Q: The target is a disaggregatase-related repeat from Longilinea arvoryzae.

Its sequence is: MIDIRPDFNGEMRGLLRFDLSAIPAGATILSAHLYLTPTDANNGQVNMIYRLTSNWYEETATWNEPWGVPGGDYDPASLYGDFDAGSTGCVTRVDVTNLITGWVDGTYANYGLLITAAGPRSFARYISKDDPAHPDLAPRLDVVYIP

The starting design, a 67-residue minibinder, is: MNYIIFKFKGYPPLVYDLDGDEEEALKKAKKRMKELGLSSEDLEFVRITVEKAPFISIKDGKIVKIR

The predicted pose of the binder on its target:
């Protein structure tokens, strides 16, 4: 389970990265959508998506490592999505076309995305690929393109 | 499950599994295109689905590995 929480009794943020190597260089991205499934979320809570600017590894990343700025190195001007965390058990669909385009066209290195809570006292919890009960509800990215 | 969909104008989508070998899936798609008389100019779009992404939480005030 992956928690996203504002800075109230310890902030929590999400790190997520998809392998886009199957998309040919020079492809025109028509659309890209991220699918997340919340297991616990306050109604009307908003999460934000930013582009990470430093590499990280699933096994070693923490709030402090490997970042130059604790909490994740990201471009704060790079808001690629703000979305309602939705209802528990309902799949949430986020348009991330501009984010995926910038990775595929080589403008930015693909270090994945940062998910943050937008409001105070907000909380969202999402299913991950490591959830043994719901492997089919892990994060999914659909990309539509012309080669 | 990772998969790739090729949508040609006026034809049902061709769907291939990417779990194993991406190059092999693309070869199968090209072979099937030729059998059906389709060319790259008939292609409207390609869609891929990507799963199994690393997704972790980081928390202020702790050094943790979270699944």
């Amino acid at each position: 389970m992956i928690d996203i929480r504002p800075d109230f009794n310890g902030e929590m943020r999400g790190l997520l990265r998809f392998d886009l190597s199957a998309i040919p260089a020079g492809a025109t991205i028509l659309s890209a959508h991220l699918y997340l499934t919340p297991t616990d979320a306050n109604n009307g809570q908003v999460n934000m998506i930013y582009r990470l600017t430093s590499n990280w590894y699933e096994e070693t990343a923490t709030w402090n490592e490997p970042w130059g700025v604790p909490g994740g190195d990201y471009d704060p001007a790079s808001l690629y999505g703000d979305f309602d965390a939705g209802s528990t058990g309902c799949v949430t669909r986020v348009d991330v076309t501009n984010l995926i385009t910038g990775w595929v066209d080589g403008t930015y290195a693909n270090y994945g995305l940062l998910i943050t809570a937008a409001g105070p006292r907000s909380f969202a919890r999402y299913i991950s690929k490591d959830d043994p009960a719901h492997p089919d509800l892990a994060p999914r990215l659909d990309v539509v393109y012309i080669p | 499950m990772n998969y790739i969909i090729f949508k040609f104008k006026g034809y049902p989508p061709l769907v291939y599994d990417l779990d194993g070998d991406e190059e092999e899936a693309l070869k199968k798609a090209k072979k099937r295109m030729k059998e059906l008389g389709l060319s790259s100019e008939d292609l409207e779009f390609v869609r891929i689905t990507v799963e199994k992404a690393p997704f972790i939480s980081i928390k202020d005030g702790k050094i943790v590995k979270i699944r």

How does it sit?

A: All structures and outcomes here are computed predictions, not experimental measurements. The binder's third strand pairs with the target backbone at Leu141, Val143 and Tyr145. Its fourth pairs with target Arg13, Leu15 and Arg17, setting binder Ile58 against target Leu15 and Trp63. This design is the first parent, and a candidate replaces the parent only by improving on it.

Q: What happens with glutamine in place of Lys59 and lysine in place of Asp60?

A: Little change is expected. Like charges near target Arg5 and Asp7 disappear, and Lys60 forms a salt bridge with the latter. Charge matching here apparently counts for little.

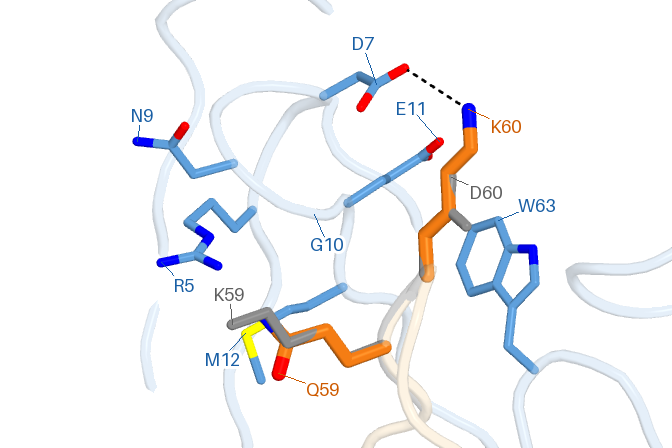
Glutamine in place of Lys59 and lysine in place of Asp60 (old gray, new orange), near target Arg5 and Asp7 (blue). Here and below, any dashes link polar atoms that lie close in one sampled model; a bond that most other predictions lack is treated as absent in the text.

Q: And tryptophan in place of Ile48, with aspartate in place of Pro54?

A: That is expected to hurt. Trp48 trades packing against target Val143 for Ala22. Asp54 gains a salt bridge to target Arg17 but lies near the negative Glu58. Either bulk or repulsion could be responsible.

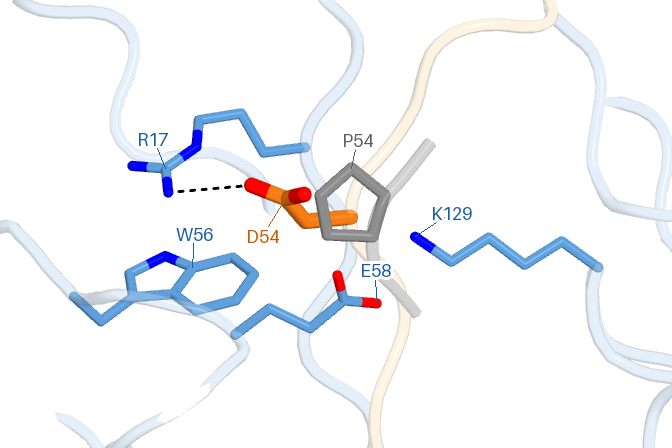
Aspartate in place of Pro54, near target Arg17 and Glu58.

Q: What about proline in place of Lys52 and tyrosine in place of Pro54?

A: These are expected to help, and both enter the parent. Lys52 only grazed the target, whereas Pro52 rests against its Phe18 and Pro139. Tyr54 keeps target Trp56 and Glu58 and adds packing with Arg17 and Tyr57. Both rings plausibly cover more surface, though neither mutation is isolated.

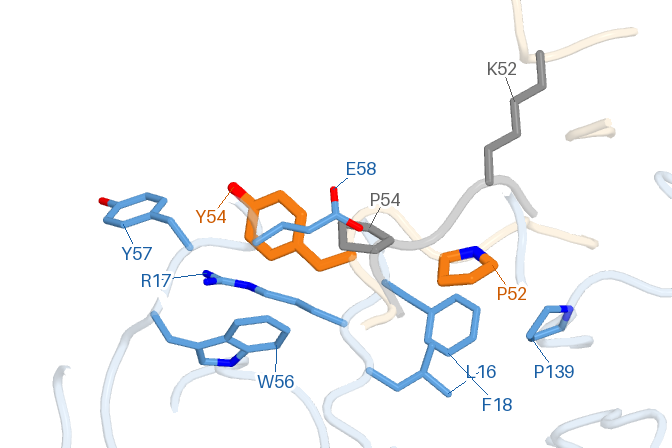
Proline in place of Lys52 and tyrosine in place of Pro54, near target Phe18 and Trp56.

Q: Leucine in place of Phe45, and arginine in place of Ile56?

A: The prediction stays level. Leu45 still meets target Val144. Arg56 loses packing with target Trp56 and Glu58 but hydrogen-bonds to the Ala61 backbone, perhaps an even trade.

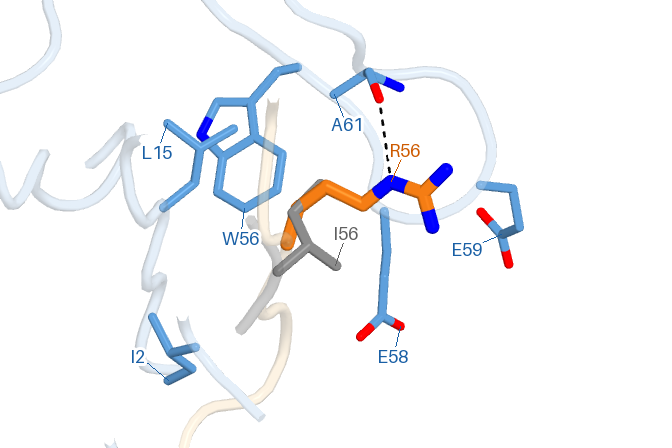
Arginine in place of Ile56, near target Leu15 and Ala61.

Q: How about isoleucine in place of Ala53 and asparagine in place of Phe55?

A: This candidate is expected to help and becomes the parent. On the fourth strand, Ile53 adds packing against target Arg17 and Phe18. Asn55 gives up target Leu36 and Pro139 but hydrogen-bonds to Asp130 and the Lys129 backbone. An amide may suit that polar loop better than a phenyl ring, although the credit cannot be divided.

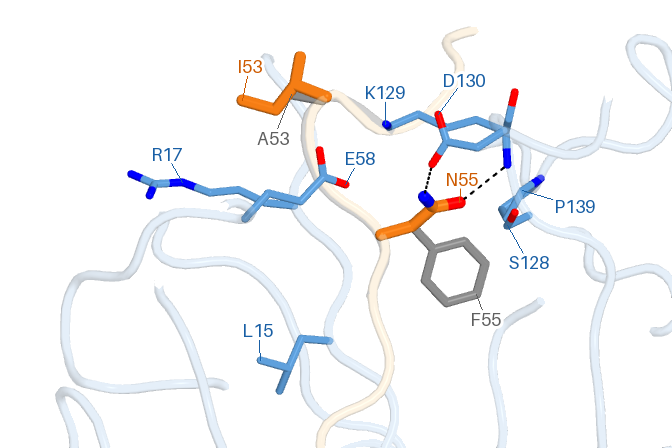
Isoleucine in place of Ala53 and asparagine in place of Phe55, near target Arg17 and Asp130.

Q: Glycine in place of Val50, with glutamine in place of Lys59?

A: No real difference is predicted. Gly50 preserves the backbone bond to target Leu141, which needs no side chain, and Gln59 touches target Met12 as lysine did.

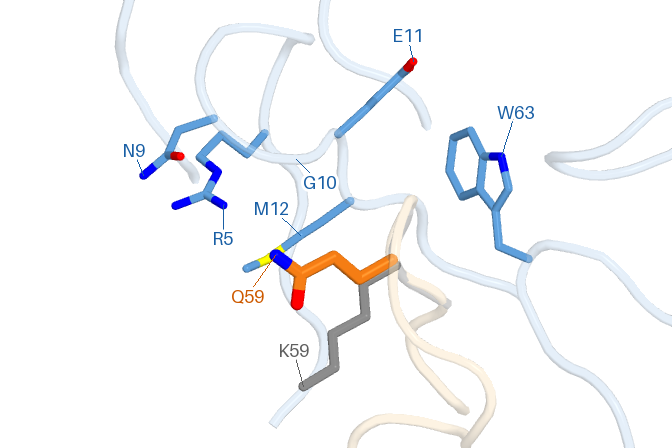
Glutamine in place of Lys59, near target Met12.

Q: What of isoleucine in place of Tyr54 and lysine in place of Asn55?

A: They look neutral. Position 54 loses target Tyr57, and position 55 exchanges its hydrogen bonds for one to the target's Ser128 backbone. The contacts don't explain why this costs so little.

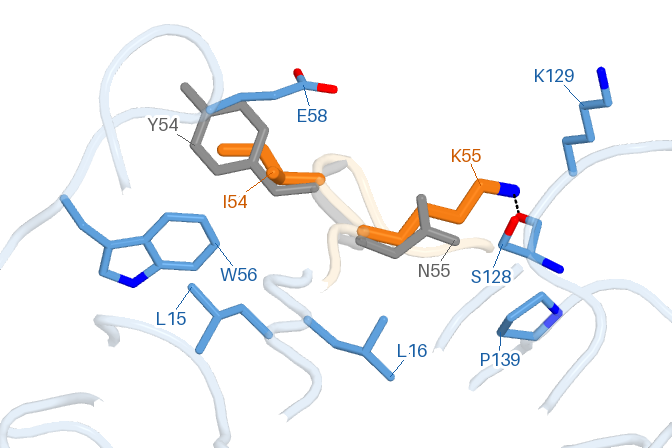
Isoleucine in place of Tyr54 and lysine in place of Asn55, near target Trp56 and Ser128.

Q: Leucine in place of Glu22, with glycine in place of Val50?

A: Together they are expected to help, and both carry forward. Leu22, in the first helix, still touches target Ala22, and Gly50 keeps its backbone bond. Binder Thr49 gains hydrogen bonds to target Arg140 and the Leu141 backbone. Since Gly50 brought no gain in its earlier pairing, replacing the glutamate may matter, alone or in combination.

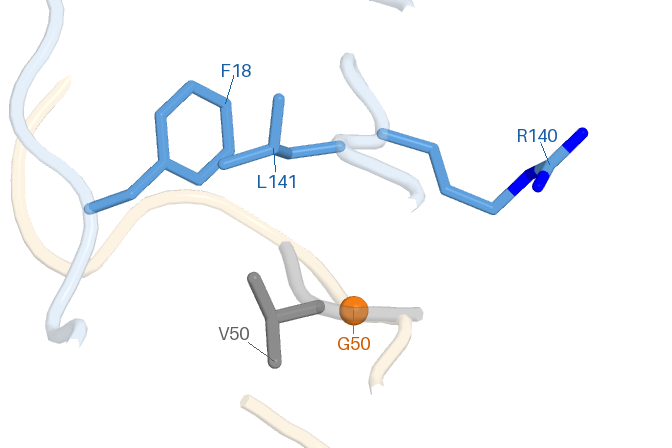
Glycine in place of Val50, near target Phe18 and Leu141.

Q: And tyrosine in place of Glu51, with aspartate in place of Ile58?

A: This is expected to hurt badly, and the binder can no longer be placed reliably. Glu51 touched target Ala138, while Ile58 nestled among target Arg13, Leu15, Thr62, Trp63 and Gly71. Burying a charge in that pocket is the likelier cause.

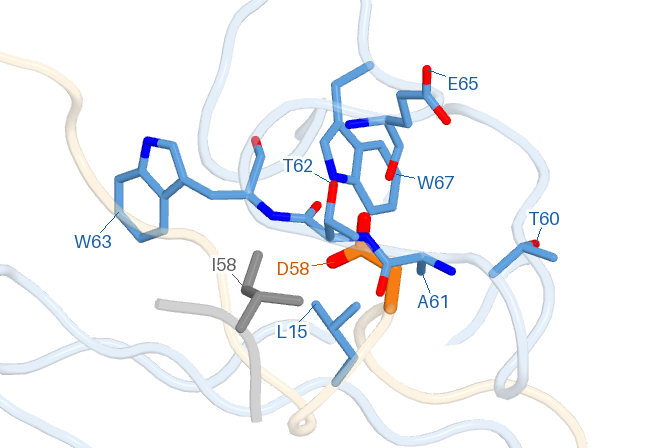
Aspartate in place of Ile58, overlaid on the parent's pose near target Leu15 and Trp63.

Q: Glutamine in place of Leu22, and isoleucine in place of Glu51?

A: Neither gain nor loss is expected. They keep their respective contacts with target Ala22 and Ala138, and Gln22 adds a hydrogen bond to target Ser21. Binder position 22 apparently need not be hydrophobic.

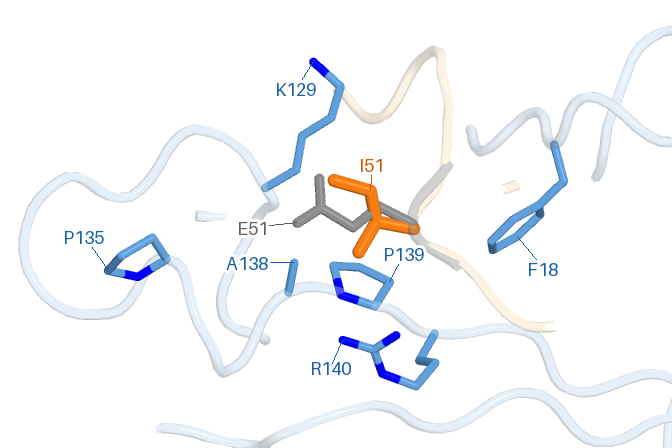
Isoleucine in place of Glu51, near target Ala138.

Q: What follows from valine in place of Asp60 and asparagine in place of Val64?

A: They are expected to hurt greatly, and the binder sits differently. Position 60 leaves target Glu11 and Trp63 for Ile2, Leu16 and Lys129, while position 64 moves from the edge of target Asn9 to Met12. The mutations may reshape their loop.

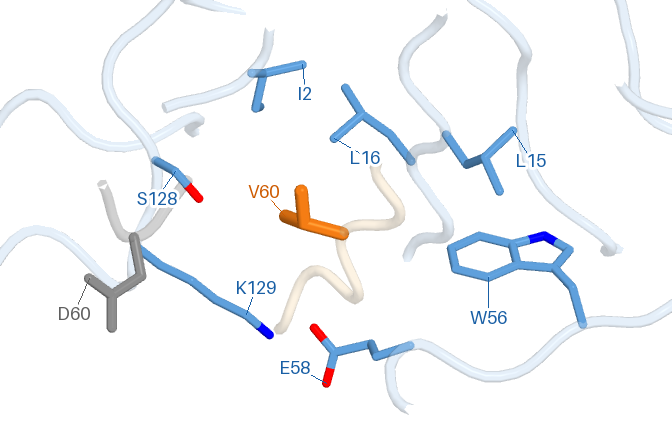
Valine in place of Asp60, with the old binder overlaid on the new pose near target Ile2 and Leu16.

Q: Aspartate in place of Glu51, with methionine in place of Ile63?

A: The predicted result is about the same. Asp51 swaps target Ala138 for a salt bridge with Arg140, which loses its hydrogen bond to binder Thr49. Met63 lets go of target Asn9. These changes may cancel.

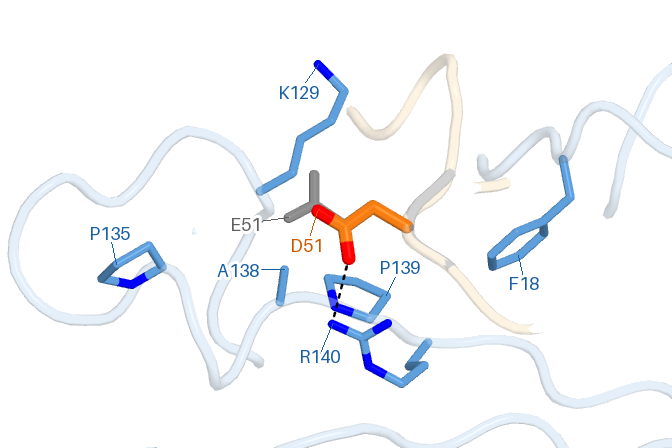
Aspartate in place of Glu51, near target Arg140.

Q: How do valine in place of Leu18 and glutamate in place of Pro52 fare?

A: The pair is expected to hurt severely. The shorter Val18 loses target Ala22. Glu52 keeps target Phe18 and Pro139 and adds hydrogen bonds, but binder Ile48 loses its packing with target Val143. Proline's rigidity may be worth more than extra contacts.

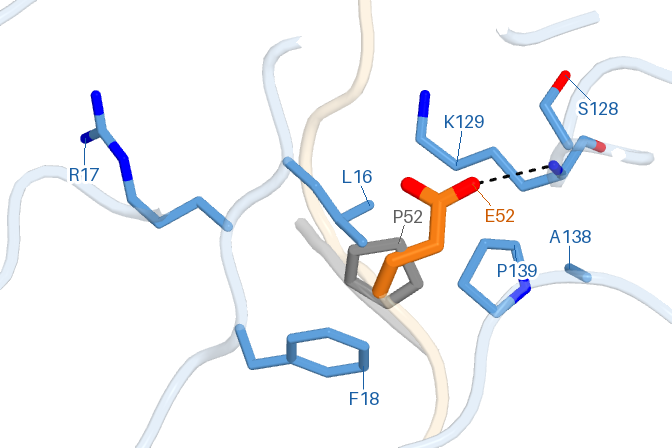
Glutamate in place of Pro52, near target Phe18 and Pro139.

Q: Leucine in place of Ile53, and methionine in place of Ile63?

A: The prediction hardly moves. Leu53 retains the backbone bond to target Arg17 without packing against Arg17 or Phe18, and Met63 again leaves target Asn9. Those side-chain contacts seem dispensable.

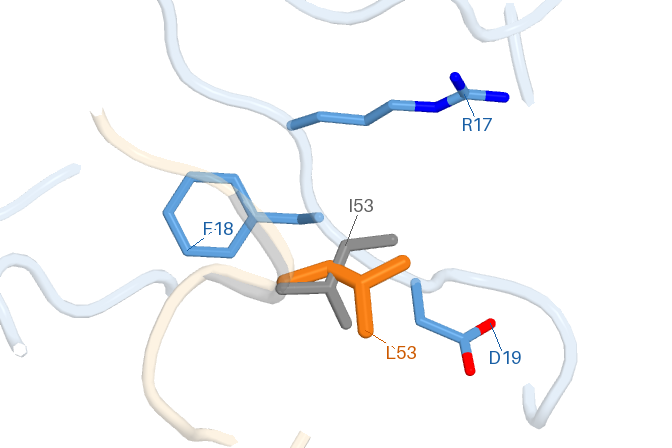
Leucine in place of Ile53, near target Arg17 and Phe18.

Q: What about leucine in place of Phe45 with isoleucine in place of Tyr54?

A: That combination is expected to hurt. Leu45 holds target Val144, but Ile54 loses the ring's packing with target Arg17 and Tyr57, and binder Thr49 loses its hydrogen bonds. Each mutation appeared in a neutral candidate earlier, so their effects seem to depend on context.

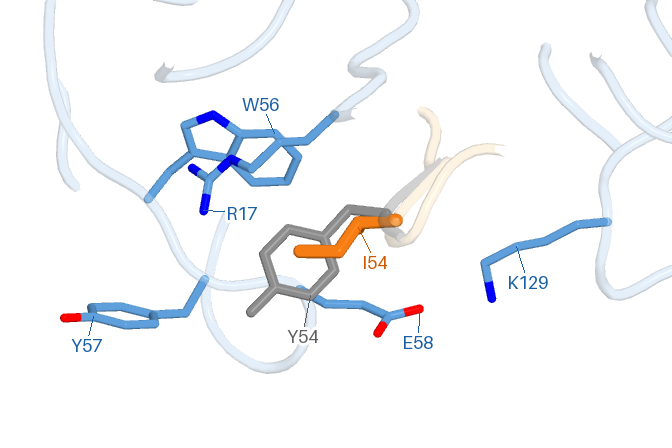
Isoleucine in place of Tyr54, near target Arg17 and Tyr57.

Q: Arginine in place of Ile4, with proline in place of Ile48?

A: These are expected to hurt a great deal, leaving no dependable placement. Ile4 only brushed target Tyr145, but Ile48 lay against target Ile23 and bonded to the Val143 backbone. Proline lacks the amide hydrogen used in strand pairing, and arginine might also disturb the binder's fold.

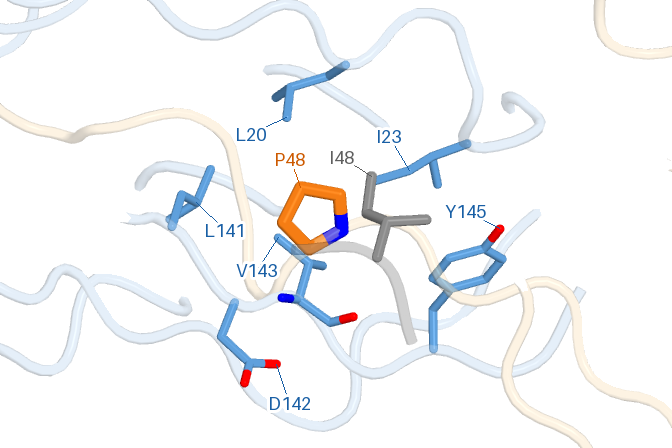
Proline in place of Ile48, overlaid on the parent's pose near target Ile23 and Val143.

Q: And leucine in place of Ile53, with serine in place of Asp60?

A: This candidate is predicted to match the parent. Leu53 sheds its packing as before. Ser60 keeps the backbone bond to target Glu11 and removes the like charge near Asp7, with no evident benefit.

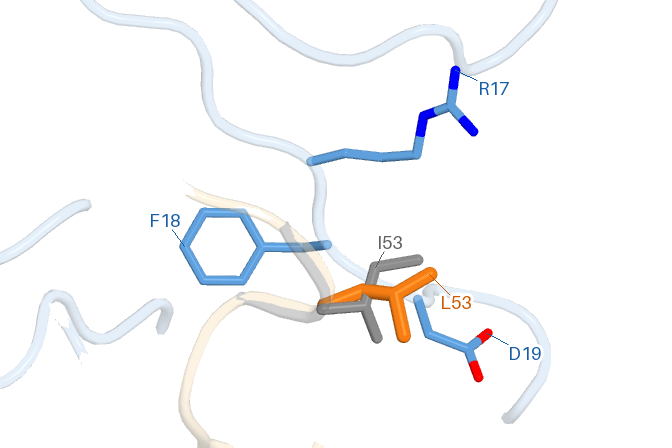
Leucine in place of Ile53, near target Arg17, Phe18 and Asp19.

Q: Valine in place of Arg47, and glutamate in place of Asp60?

A: No appreciable effect is expected. Val47 forfeits the salt bridge to target Asp142, while binder Glu51 gains one with target Arg140, possibly compensating. Glu60 stays against target Glu11 and Trp63 despite the nearby negative charges.

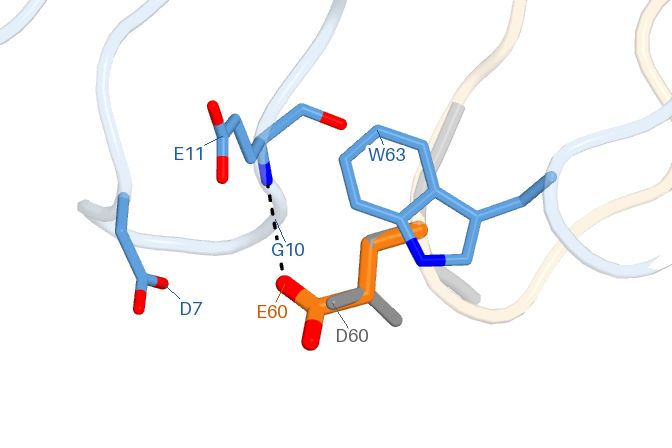
Glutamate in place of Asp60, near target Asp7 and Glu11.

Q: What comes of asparagine in place of Pro52 and lysine in place of Tyr54?

A: They are expected to hurt sharply. Asn52 retains target Phe18 and Pro139 and adds contacts, but probably loosens the loop. Lys54 loses target Tyr57 and brings a positive charge beside Arg17. Either could contribute.

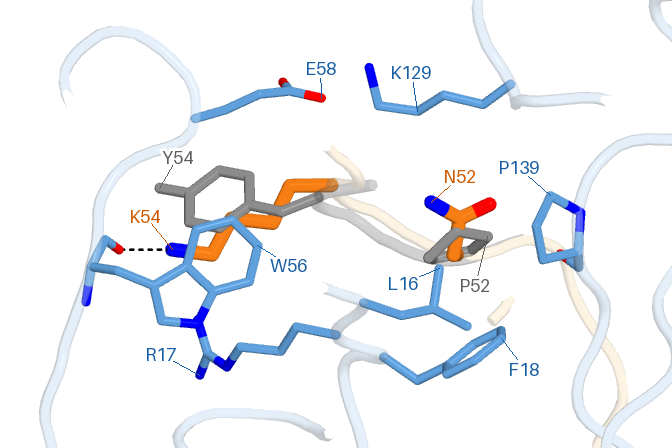
Asparagine in place of Pro52 and lysine in place of Tyr54, near target Arg17 and Pro139.

Q: Which design is best overall?

A: The parent carrying Leu22, Gly50, Pro52, Ile53, Tyr54 and Asn55 is predicted to bind far better than the start, with a confidently modelled interface.

Its sequence is: MNYIIFKFKGYPPLVYDLDGDLEEALKKAKKRMKELGLSSEDLEFVRITGEPIYNISIKDGKIVKIR

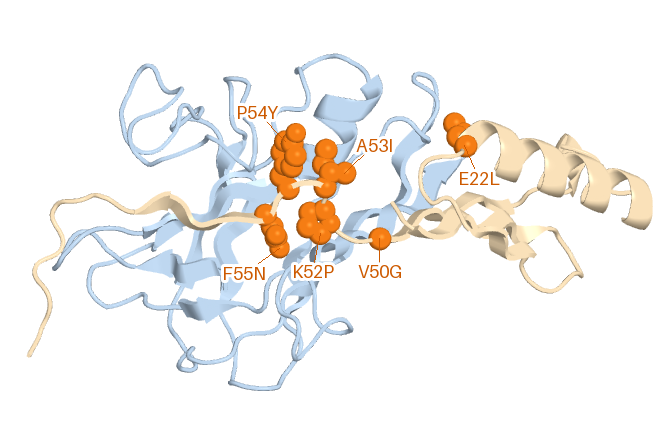
The final complex, with the target pale blue, the binder pale orange and the changed side chains as orange spheres.

Q: What does this target want from a binder?

A: The predictions favor two strands paired with the target's backbone, each with a branched hydrophobic anchor: Ile48 against target Ile23 and Val143, and Ile58 against target Leu15 and Trp63. Between them, they favor a rigid proline at binder position 52 and an aromatic tyrosine at 54. Isoleucine at 53 with a hydrogen-bonding asparagine at 55 also suits, as does an uncharged residue at 22 with glycine at 50, although 22, 53 and 55 accept alternatives.

Judging from paired mutations, avoid proline or great bulk at 48, aspartate at 58, charge at 54, replacing Pro52, and valine at 60 together with asparagine at 64. Adjusting charges at binder positions 47, 51, 59 and 60 is expected to gain little.